Fitting an antibody to a bacterial DUF4143 protein

The target is a bacterial DUF4143 domain-containing protein, possibly just one domain of it. The binder is an antibody Fv, numbered sequentially along each chain. All structures and outcomes here are model predictions, with no experiment behind them.

Target: MSYYRTPAGVEIDFIIETAKRRPGSDPRVVAVEVKRAERWDRAWEKALLSLSASAGVKVERMIGVYCGTRAYRFGDVQVWPVADFVKALYGGDVF

Starting design: VH: QVQLQQPGAELVQPGTSVRLSCKASGYDLTLHSIHWVKQRPGQGLEWIGEIALFFDTVNYNEKFKTKATLTVDKSSSTAYMQLSSLTSEDSAVYYCTRQGLLYNYLDYWGQGTLVTVSA VL: DIQMTQSPASLSASVGETVTITCRASGNIKLLVAWYQQKQGKSPQLLVYNDDVLADGVPSRFSGSESGTQYSLKINSLQPEDFGSYYCQHGTNTSWTFGSGTKLELK

Predicted complex (target, then binder):
């Protein structure tokens, strides 16, 4: 598990490479943005979308995690309550 | 064990409606979307739509938007698809299938229900 | 919407041969493709997801790959139980598409 700053200087909390690198293939990642707020702000998807548009990486999923109670789908971004995301993580369903 | 249980067959008359059932067990029905797929004899797979309780959404293939209605009864862990105004074009096998939790693939499939619309 | 052009429509092969089935996506978009096997009279079963990840219990003679807009399923050393139909699939949060299918028949 690792994280990095995008070329535009926007930070993403977690970038998780899902498979061992293969010669001639882009890295494959799950990108996760975590917020402590109880209401999701769509502006927080910007870093995820920027990474997804970047050359040299294949973003398999873009996930927002927050302290609210509702899950959402906004385009290709899934937004999850933290409790449900942790349950999925322990279930081995994220990676 | 994850299972999606469907009745084997339905024989119905043209112009009527039928409600197909898909009983889910072995997982949390509120976390995984249920999808419905049509397959006419000798033909390929055609996506009808999905119902996702976790996201509180129902999405349809535009072709089926007026044909199919998807619902879920949480208390019985059963997904339903109602097909309306049946014609011979609706004679097919209909599968229910479960979506992976975070990804767009279908990991478990019901046995399918053969719907025959009598001419 | 993304179209998935699957080829070949049918394929005859002998036990022990290696075969490759392809799907080509319309447009220039990074996709995640899944592959399904459907034996005669049975439900489809997931073989590969996210282009190249084998589903649990799938033999290692199956492999998936991608190159540009082309996605492939390779079956090494065909076994008698591998004959049947194969479908590729792509989905978004709102739209799902299957390829037209490839019928793999014993020569």
């Amino acid at each position: 598990m690792s994280y990095y700053r995008t070329p535009a200087g926007v930070e993403i909390d977690f970038i998780i490479e899902t498979a061992k690198r293969r010669p001639g293939s882009d890295p494959r990642v799950v990108a996760v943005e975590v917020k402590r707020a109880e209401r999701w702000d769509r502006a927080w998807e910007k870093a995820l979308l920027s990474l997804s548009a970047s050359a040299g990486v294949k973003v398999e999923r873009m996930i927002g995690v927050y302290c609210g109670t509702r899950a959402y789908r906004f385009g290709d971004v899934q937004v999850w309550p933290v409790a449900d995301f942790v349950k999925a993580l322990y279930g081995g369903d994220v990676f | 064990q994850v299972q999606l249980q469907q009745p084997g067959a339905e024989l119905v008359q043209p112009g009527t409606s039928v409600r197909l059932s898909c009983k889910a067990s072995g997982y949390d029905l509120t976390l995984h979307s249920i999808h419905w797929v049509k397959q006419r004899p000798g033909q390929g797979l055609e996506w009808i739509g999905e119902i996702a309780l976790f996201f509180d959404t129902v999405n349809y293939n535009e072709k089926f938007k007026t044909k199919a209605t998807l619902t879920v009864d949480k208390s019985s862990s059963t997904a339903y698809m109602q097909l309306s105004s049946l014609t011979s074009e609706d004679s097919a096998v209909y599968y229910c299938t479960r979506q992976g939790l975070l990804y767009n693939y279908l990991d478990y499939w019901g046995q399918g229900t053969l719907v025959t619309v009598s001419a | 919407d993304i179209q998935m052009t699957q080829s070949p429509a049918s394929l005859s092969a002998s036990v022990g041969e290696t075969v490759t089935i392809t799907c080509r996506a319309s447009g220039n978009i990074k996709l995640l493709v899944a592959w399904y096997q459907q034996k005669q009279g049975k439900s489809p079963q997931l073989l590969v997801y996210n282009d190249d990840v084998l589903a649990d219990g799938v033999p290692s003679r199956f492999s998936g790959s991608e190159s540009g807009t082309q996605y492939s399923l390779k079956i090494n050393s065909l076994q008698p139980e591998d004959f049947g139909s194969y479908y590729c699939q792509h989905g978004t949060n709102t739209s799902w598409t299957f390829g037209s299918g490839t019928k793999l028949e014993l020569k």

Heavy-chain Phe54, Phe55, Leu101 and Leu102 cover a patch around target Trp80, while heavy-chain Glu50 pairs with target Arg73. Light-chain Asp51 and Asp52 form salt bridges with target Lys58, Arg22 and Arg28. Each round alters the current lead, initially this design.

Problem: Is predicted binding gained or reduced with heavy-chain tyrosine 103 to arginine and light-chain isoleucine 29 to glycine?

Solution: Gained, and both carry forward. Tyr103 lies against target Glu60 and Arg61. The arginine instead hydrogen-bonds to the backbone of target Asp93, though it sits near Arg61's like charge. Neither residue at light-chain 29 holds a steady contact, and the credit cannot be divided.

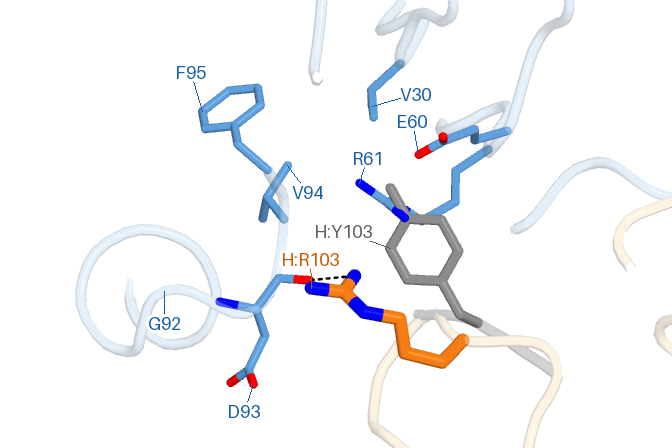
Heavy-chain tyrosine 103 to arginine near target Glu60, Arg61 and Asp93, with the old side chain gray, the new one orange and the target blue. Dashes in these pictures mark polar contacts in a single prediction; the description keeps to bonds found in a majority of the models.

Problem: What would you expect from heavy-chain glycine 100 to phenylalanine?

Solution: Expect stronger binding, and a new lead. Glycine has no lasting contact, whereas the ring rests on target Ala88 and Asp93. Heavy-chain Leu31 also settles against target Trp80, Lys87 and Ala88, suggesting that the ring helps complete a larger packed surface.

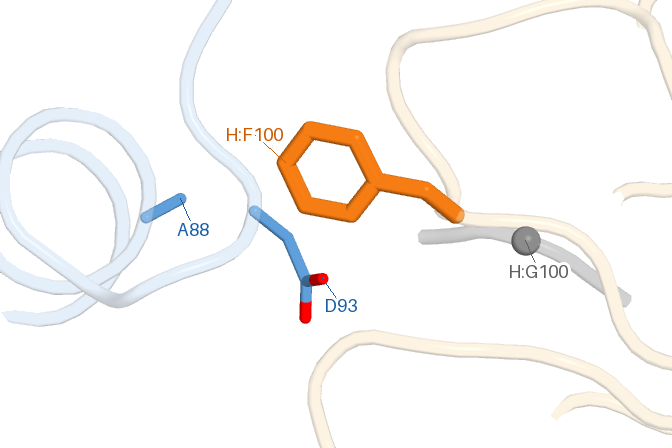
Heavy-chain glycine 100 to phenylalanine beside target Ala88 and Asp93.

Problem: What is the net effect of heavy-chain phenylalanine 100 to glycine together with arginine 103 to tyrosine?

Solution: A large predicted loss. These reversions remove the packing of heavy-chain Phe100 and Leu31. They also trade the salt bridge that Arg103 makes with target Glu60 in the current lead for a hydrogen bond.

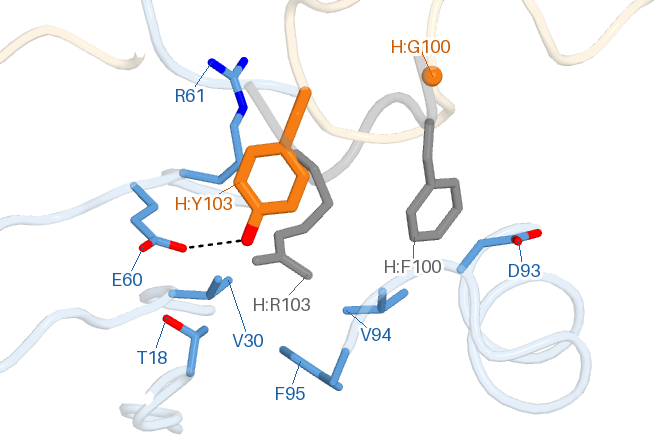
Heavy-chain arginine 103 to tyrosine and phenylalanine 100 to glycine, with target Glu60, Arg61 and Asp93.

Problem: Should we expect heavy-chain phenylalanine 54 to arginine and phenylalanine 100 to glutamine to boost binding?

Solution: No, expect a decline. Arg54 keeps the packing on target Ala71, Trp80 and Asp84 and adds a salt bridge to Asp84. Gln100, however, loses target Ala88 and only grazes Asp93, a plausible but unisolated cause.

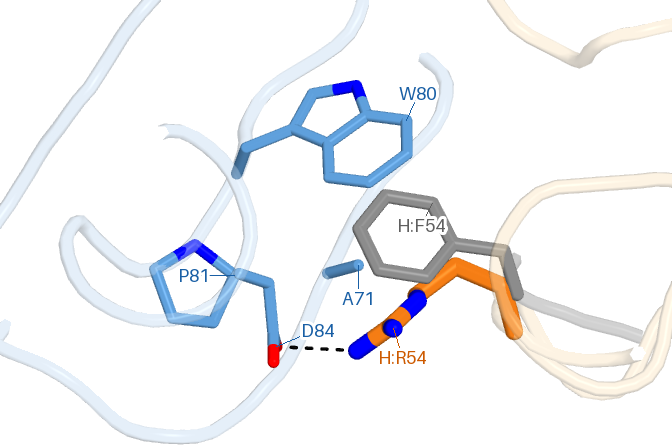
Heavy-chain phenylalanine 54 to arginine near target Ala71, Trp80 and Asp84.

Problem: Do heavy-chain arginine 98 to lysine and leucine 101 to phenylalanine, with light-chain glycine 29 to asparagine, make a better binder?

Solution: No, a much poorer one is predicted. Phe101 still reaches target Trp80 but lacks leucine's backbone hydrogen bonds to target Arg61 and Gln78, and heavy-chain Leu31 loses its packing. The other two positions have little or no target contact, though they could affect loop shape.

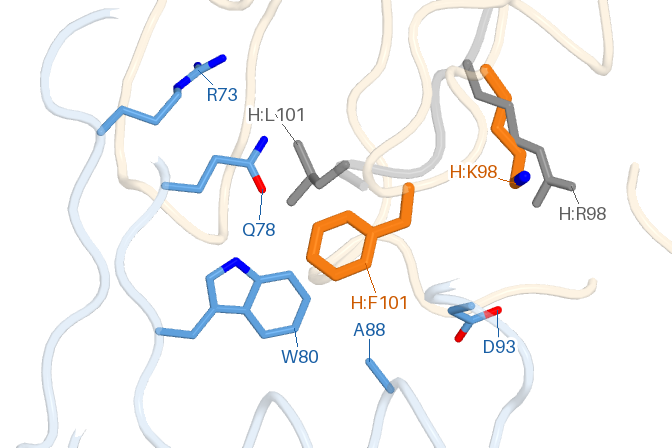
Heavy-chain leucine 101 to phenylalanine and arginine 98 to lysine, with target Gln78, Trp80 and Asp93.

Problem: Is light-chain leucine 32 to arginine expected to increase affinity?

Solution: No, a decrease is expected. Leucine nestles among target Arg28, Lys58 and Glu60. Arginine gains a salt bridge to Glu60 but loses Lys58 and brings positive charge close to Arg28, which probably outweighs the gain.

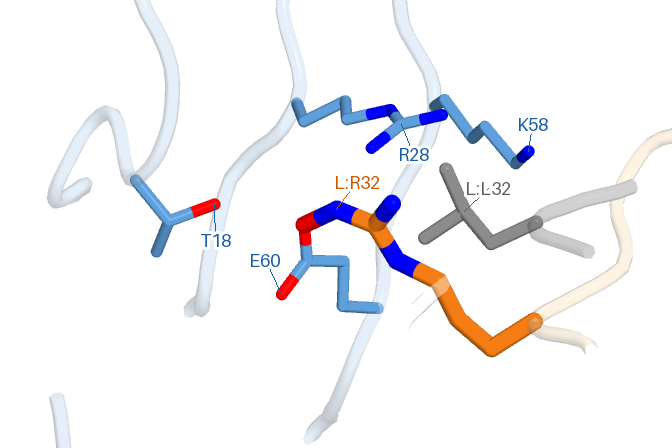
Light-chain leucine 32 to arginine among target Arg28, Lys58 and Glu60.

Problem: Is binding gained or reduced with heavy-chain threonine 57 to glutamate and light-chain asparagine 50 to leucine?

Solution: Neither; predicted binding is about unchanged, and the lead stays. Glu57 turns a hydrogen bond with target Arg73 into a salt bridge. Leu50 packs against target Thr18 and Glu60, where asparagine forms hydrogen bonds.

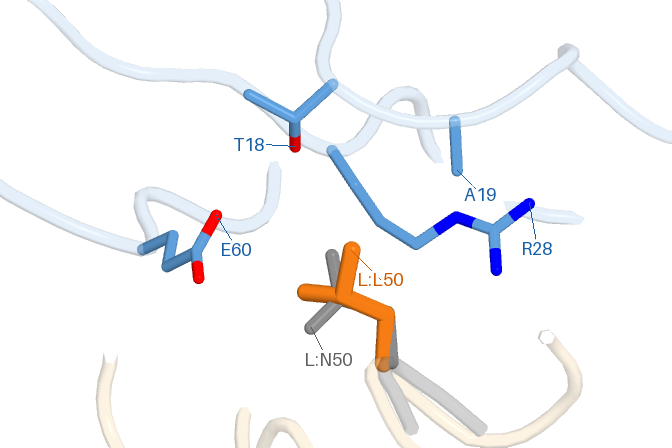
Light-chain asparagine 50 to leucine beside target Thr18, Arg28 and Glu60.

Problem: What would you expect from heavy-chain histidine 32 to phenylalanine and glutamine 99 to glutamate, plus light-chain leucine 32 to phenylalanine?

Solution: Expect much weaker binding. The variant has no reliable modelled placement, so its contacts cannot be read. In the current lead, the two heavy-chain residues only brush the target, while light-chain Leu32 fits against target Arg28, Lys58 and Glu60. A ring might crowd that spot.

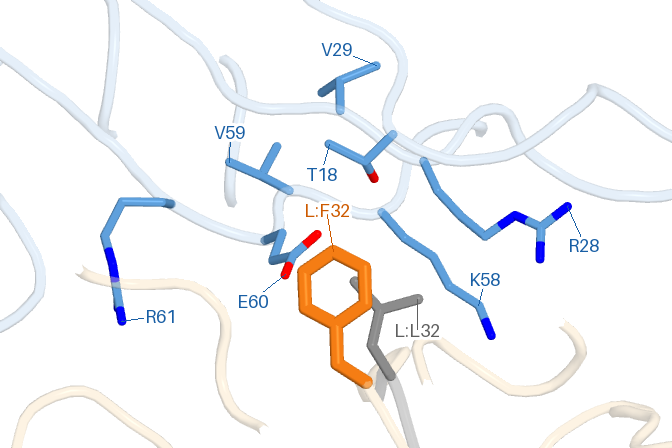
Light-chain leucine 32 to phenylalanine, laid onto the current lead's pose near target Arg28, Lys58 and Glu60.

Problem: What is the net effect of heavy-chain phenylalanine 55 to tyrosine and leucine 101 to asparagine, with light-chain asparagine 93 to glutamine?

Solution: A net loss in predicted binding. Tyr55 hydrogen-bonds to target Gln78 and Trp80 instead of packing against them. Asn101 loses the backbone bonds to target Arg61 and Gln78, and Gln93 gives up most of asparagine's hydrogen bonds around target Arg73 to Gln78. Any of these could contribute.

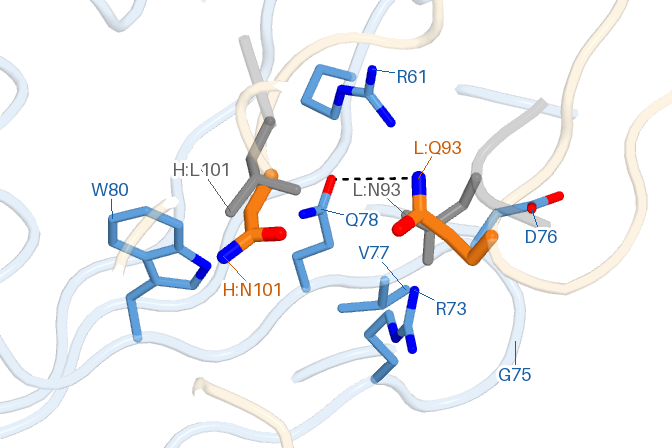
Light-chain asparagine 93 to glutamine and heavy-chain leucine 101 to asparagine, near target Arg61, Arg73, Gln78 and Trp80.

Problem: Should we expect heavy-chain histidine 32 to asparagine to boost binding?

Solution: No, expect a decline. Histidine only skims target Asp93, and asparagine has no steady contact. Yet heavy-chain Phe100, Leu101 and Leu102 each lose an interaction, so His32 may support their loop.

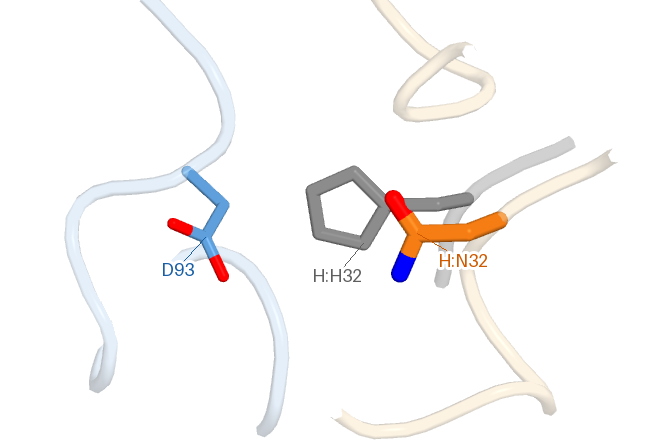
Heavy-chain histidine 32 to asparagine near target Asp93.

Problem: Do heavy-chain histidine 32 to tryptophan and asparagine 104 to leucine, with light-chain aspartate 52 to lysine, improve on the current lead?

Solution: No, predicted binding is far poorer, and the complex cannot be modelled with confidence. Leucine cannot reproduce Asn104's side-chain hydrogen bonds around target Glu60 and Arg61. Lys52 would put positive charge where aspartate pairs with target Arg22 and Arg28. No single cause is established.

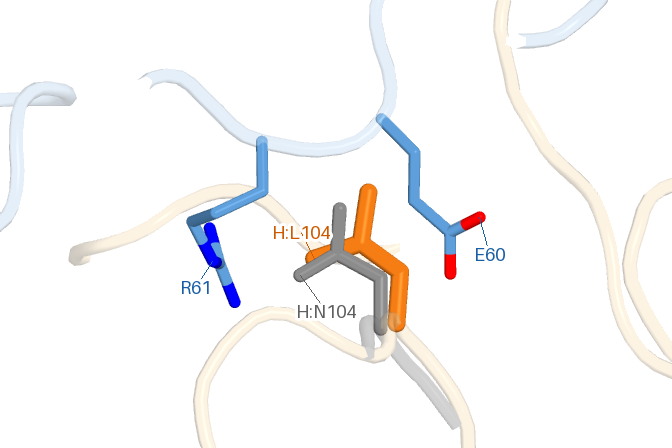
Heavy-chain asparagine 104 to leucine, laid onto the current lead's pose beside target Glu60 and Arg61.

Problem: Is heavy-chain phenylalanine 55 to leucine expected to increase affinity?

Solution: No, a large decrease is expected. The ring spans target Ala71, Tyr72, Arg73, Gln78 and Trp80, while leucine reaches only Arg73 and Gln78. This site seems to need a broad, flat side chain.

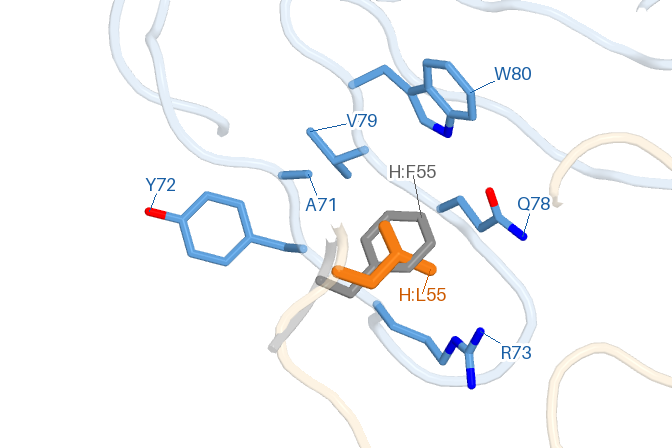
Heavy-chain phenylalanine 55 to leucine against target Ala71, Tyr72, Arg73, Gln78 and Trp80.

Problem: Is binding gained or reduced with light-chain asparagine 50 to leucine alone?

Solution: Neither; the prediction is about level, so the lead stays. Packing again replaces hydrogen bonds to target Thr18 and Glu60, and the backbone bond to target Arg28 survives. This suggests that heavy-chain Glu57 also made little difference earlier.

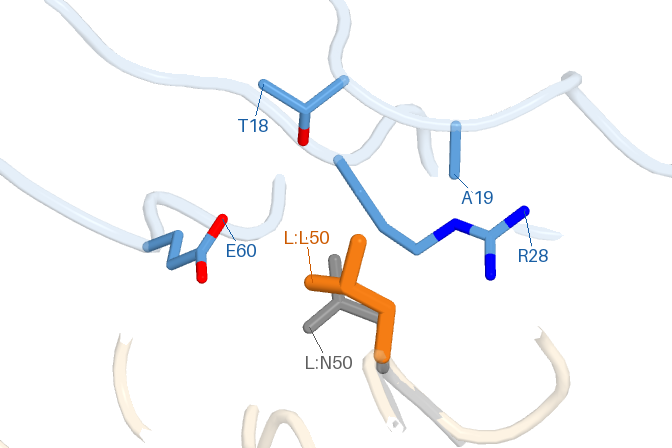
Light-chain asparagine 50 to leucine with target Thr18, Ala19, Arg28 and Glu60.

Problem: What would you expect from heavy-chain phenylalanine 54 to leucine and asparagine 104 to threonine?

Solution: Expect roughly unchanged binding, and no new lead. Leu54 covers the same target residues as the ring: Ala71, Trp80 and Asp84. Thr104 loses the hydrogen bond to target Arg61 but still bonds to target Glu60.

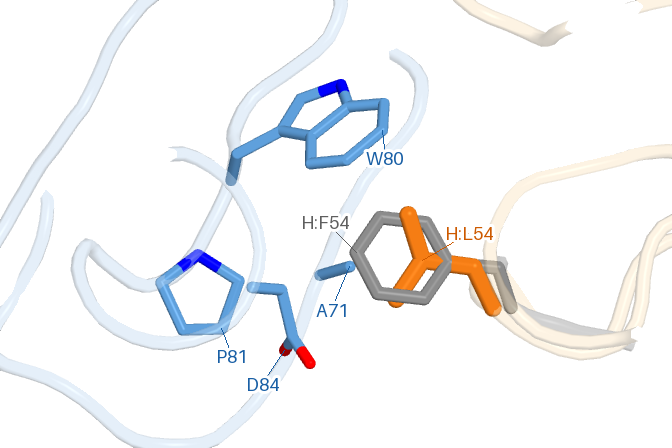
Heavy-chain phenylalanine 54 to leucine near target Ala71, Trp80 and Asp84.

Problem: What is the net effect of heavy-chain glutamine 99 to asparagine and asparagine 104 to serine, with light-chain leucine 31 to isoleucine?

Solution: A net predicted gain, and all three are kept. Ser104 hydrogen-bonds to target Glu60 much as threonine does. Asn99, like glutamine, only brushes target Arg61, and Ile31 retains the backbone bond to target Lys58. These contacts do not explain the improvement.

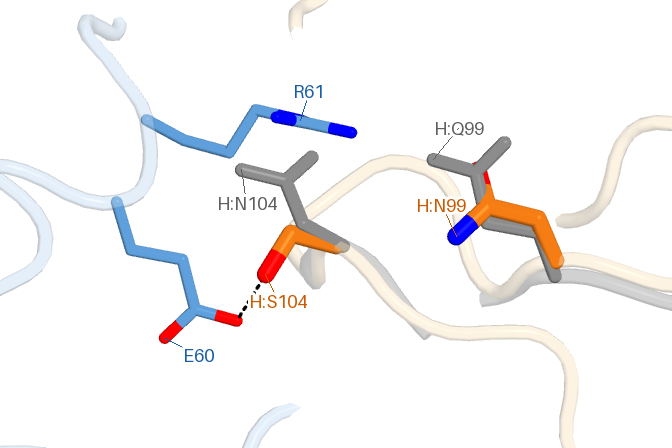
Heavy-chain asparagine 104 to serine and glutamine 99 to asparagine beside target Glu60 and Arg61.

That variant is the best overall, with a confidently modelled interface and far better predicted binding than the start. It carries heavy-chain Asn99, Phe100, Arg103 and Ser104, and light-chain Gly29 and Ile31.

Final design: VH: QVQLQQPGAELVQPGTSVRLSCKASGYDLTLHSIHWVKQRPGQGLEWIGEIALFFDTVNYNEKFKTKATLTVDKSSSTAYMQLSSLTSEDSAVYYCTRNFLLRSYLDYWGQGTLVTVSA VL: DIQMTQSPASLSASVGETVTITCRASGNGKILVAWYQQKQGKSPQLLVYNDDVLADGVPSRFSGSESGTQYSLKINSLQPEDFGSYYCQHGTNTSWTFGSGTKLELK

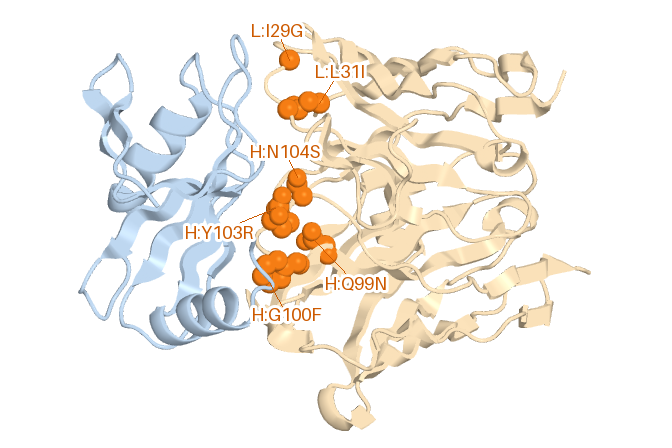
The whole final complex, with the target pale blue, the binder pale orange and side chains that differ from the start as orange spheres.

The predictions favor broad nonpolar cover around target Trp80 and Ala88. Phenylalanines at heavy-chain 55 and 100 have the clearest support, with leucines at heavy-chain 31, 101 and 102 completing the surface. Heavy-chain 54 appears to accept leucine, and light-chain 50 takes asparagine or leucine.

Around target Glu60, the favored design has arginine at heavy-chain 103 and a small polar residue at 104. It also keeps light-chain Asp51 and Asp52 facing the target's positive charges, and heavy-chain Glu50 and light-chain Asn93 at target Arg73.

The models argue against shrinking heavy-chain Phe55, replacing heavy-chain His32 despite its slight contact, or putting arginine at light-chain 32. Here, an added salt bridge is no guarantee of better predicted binding.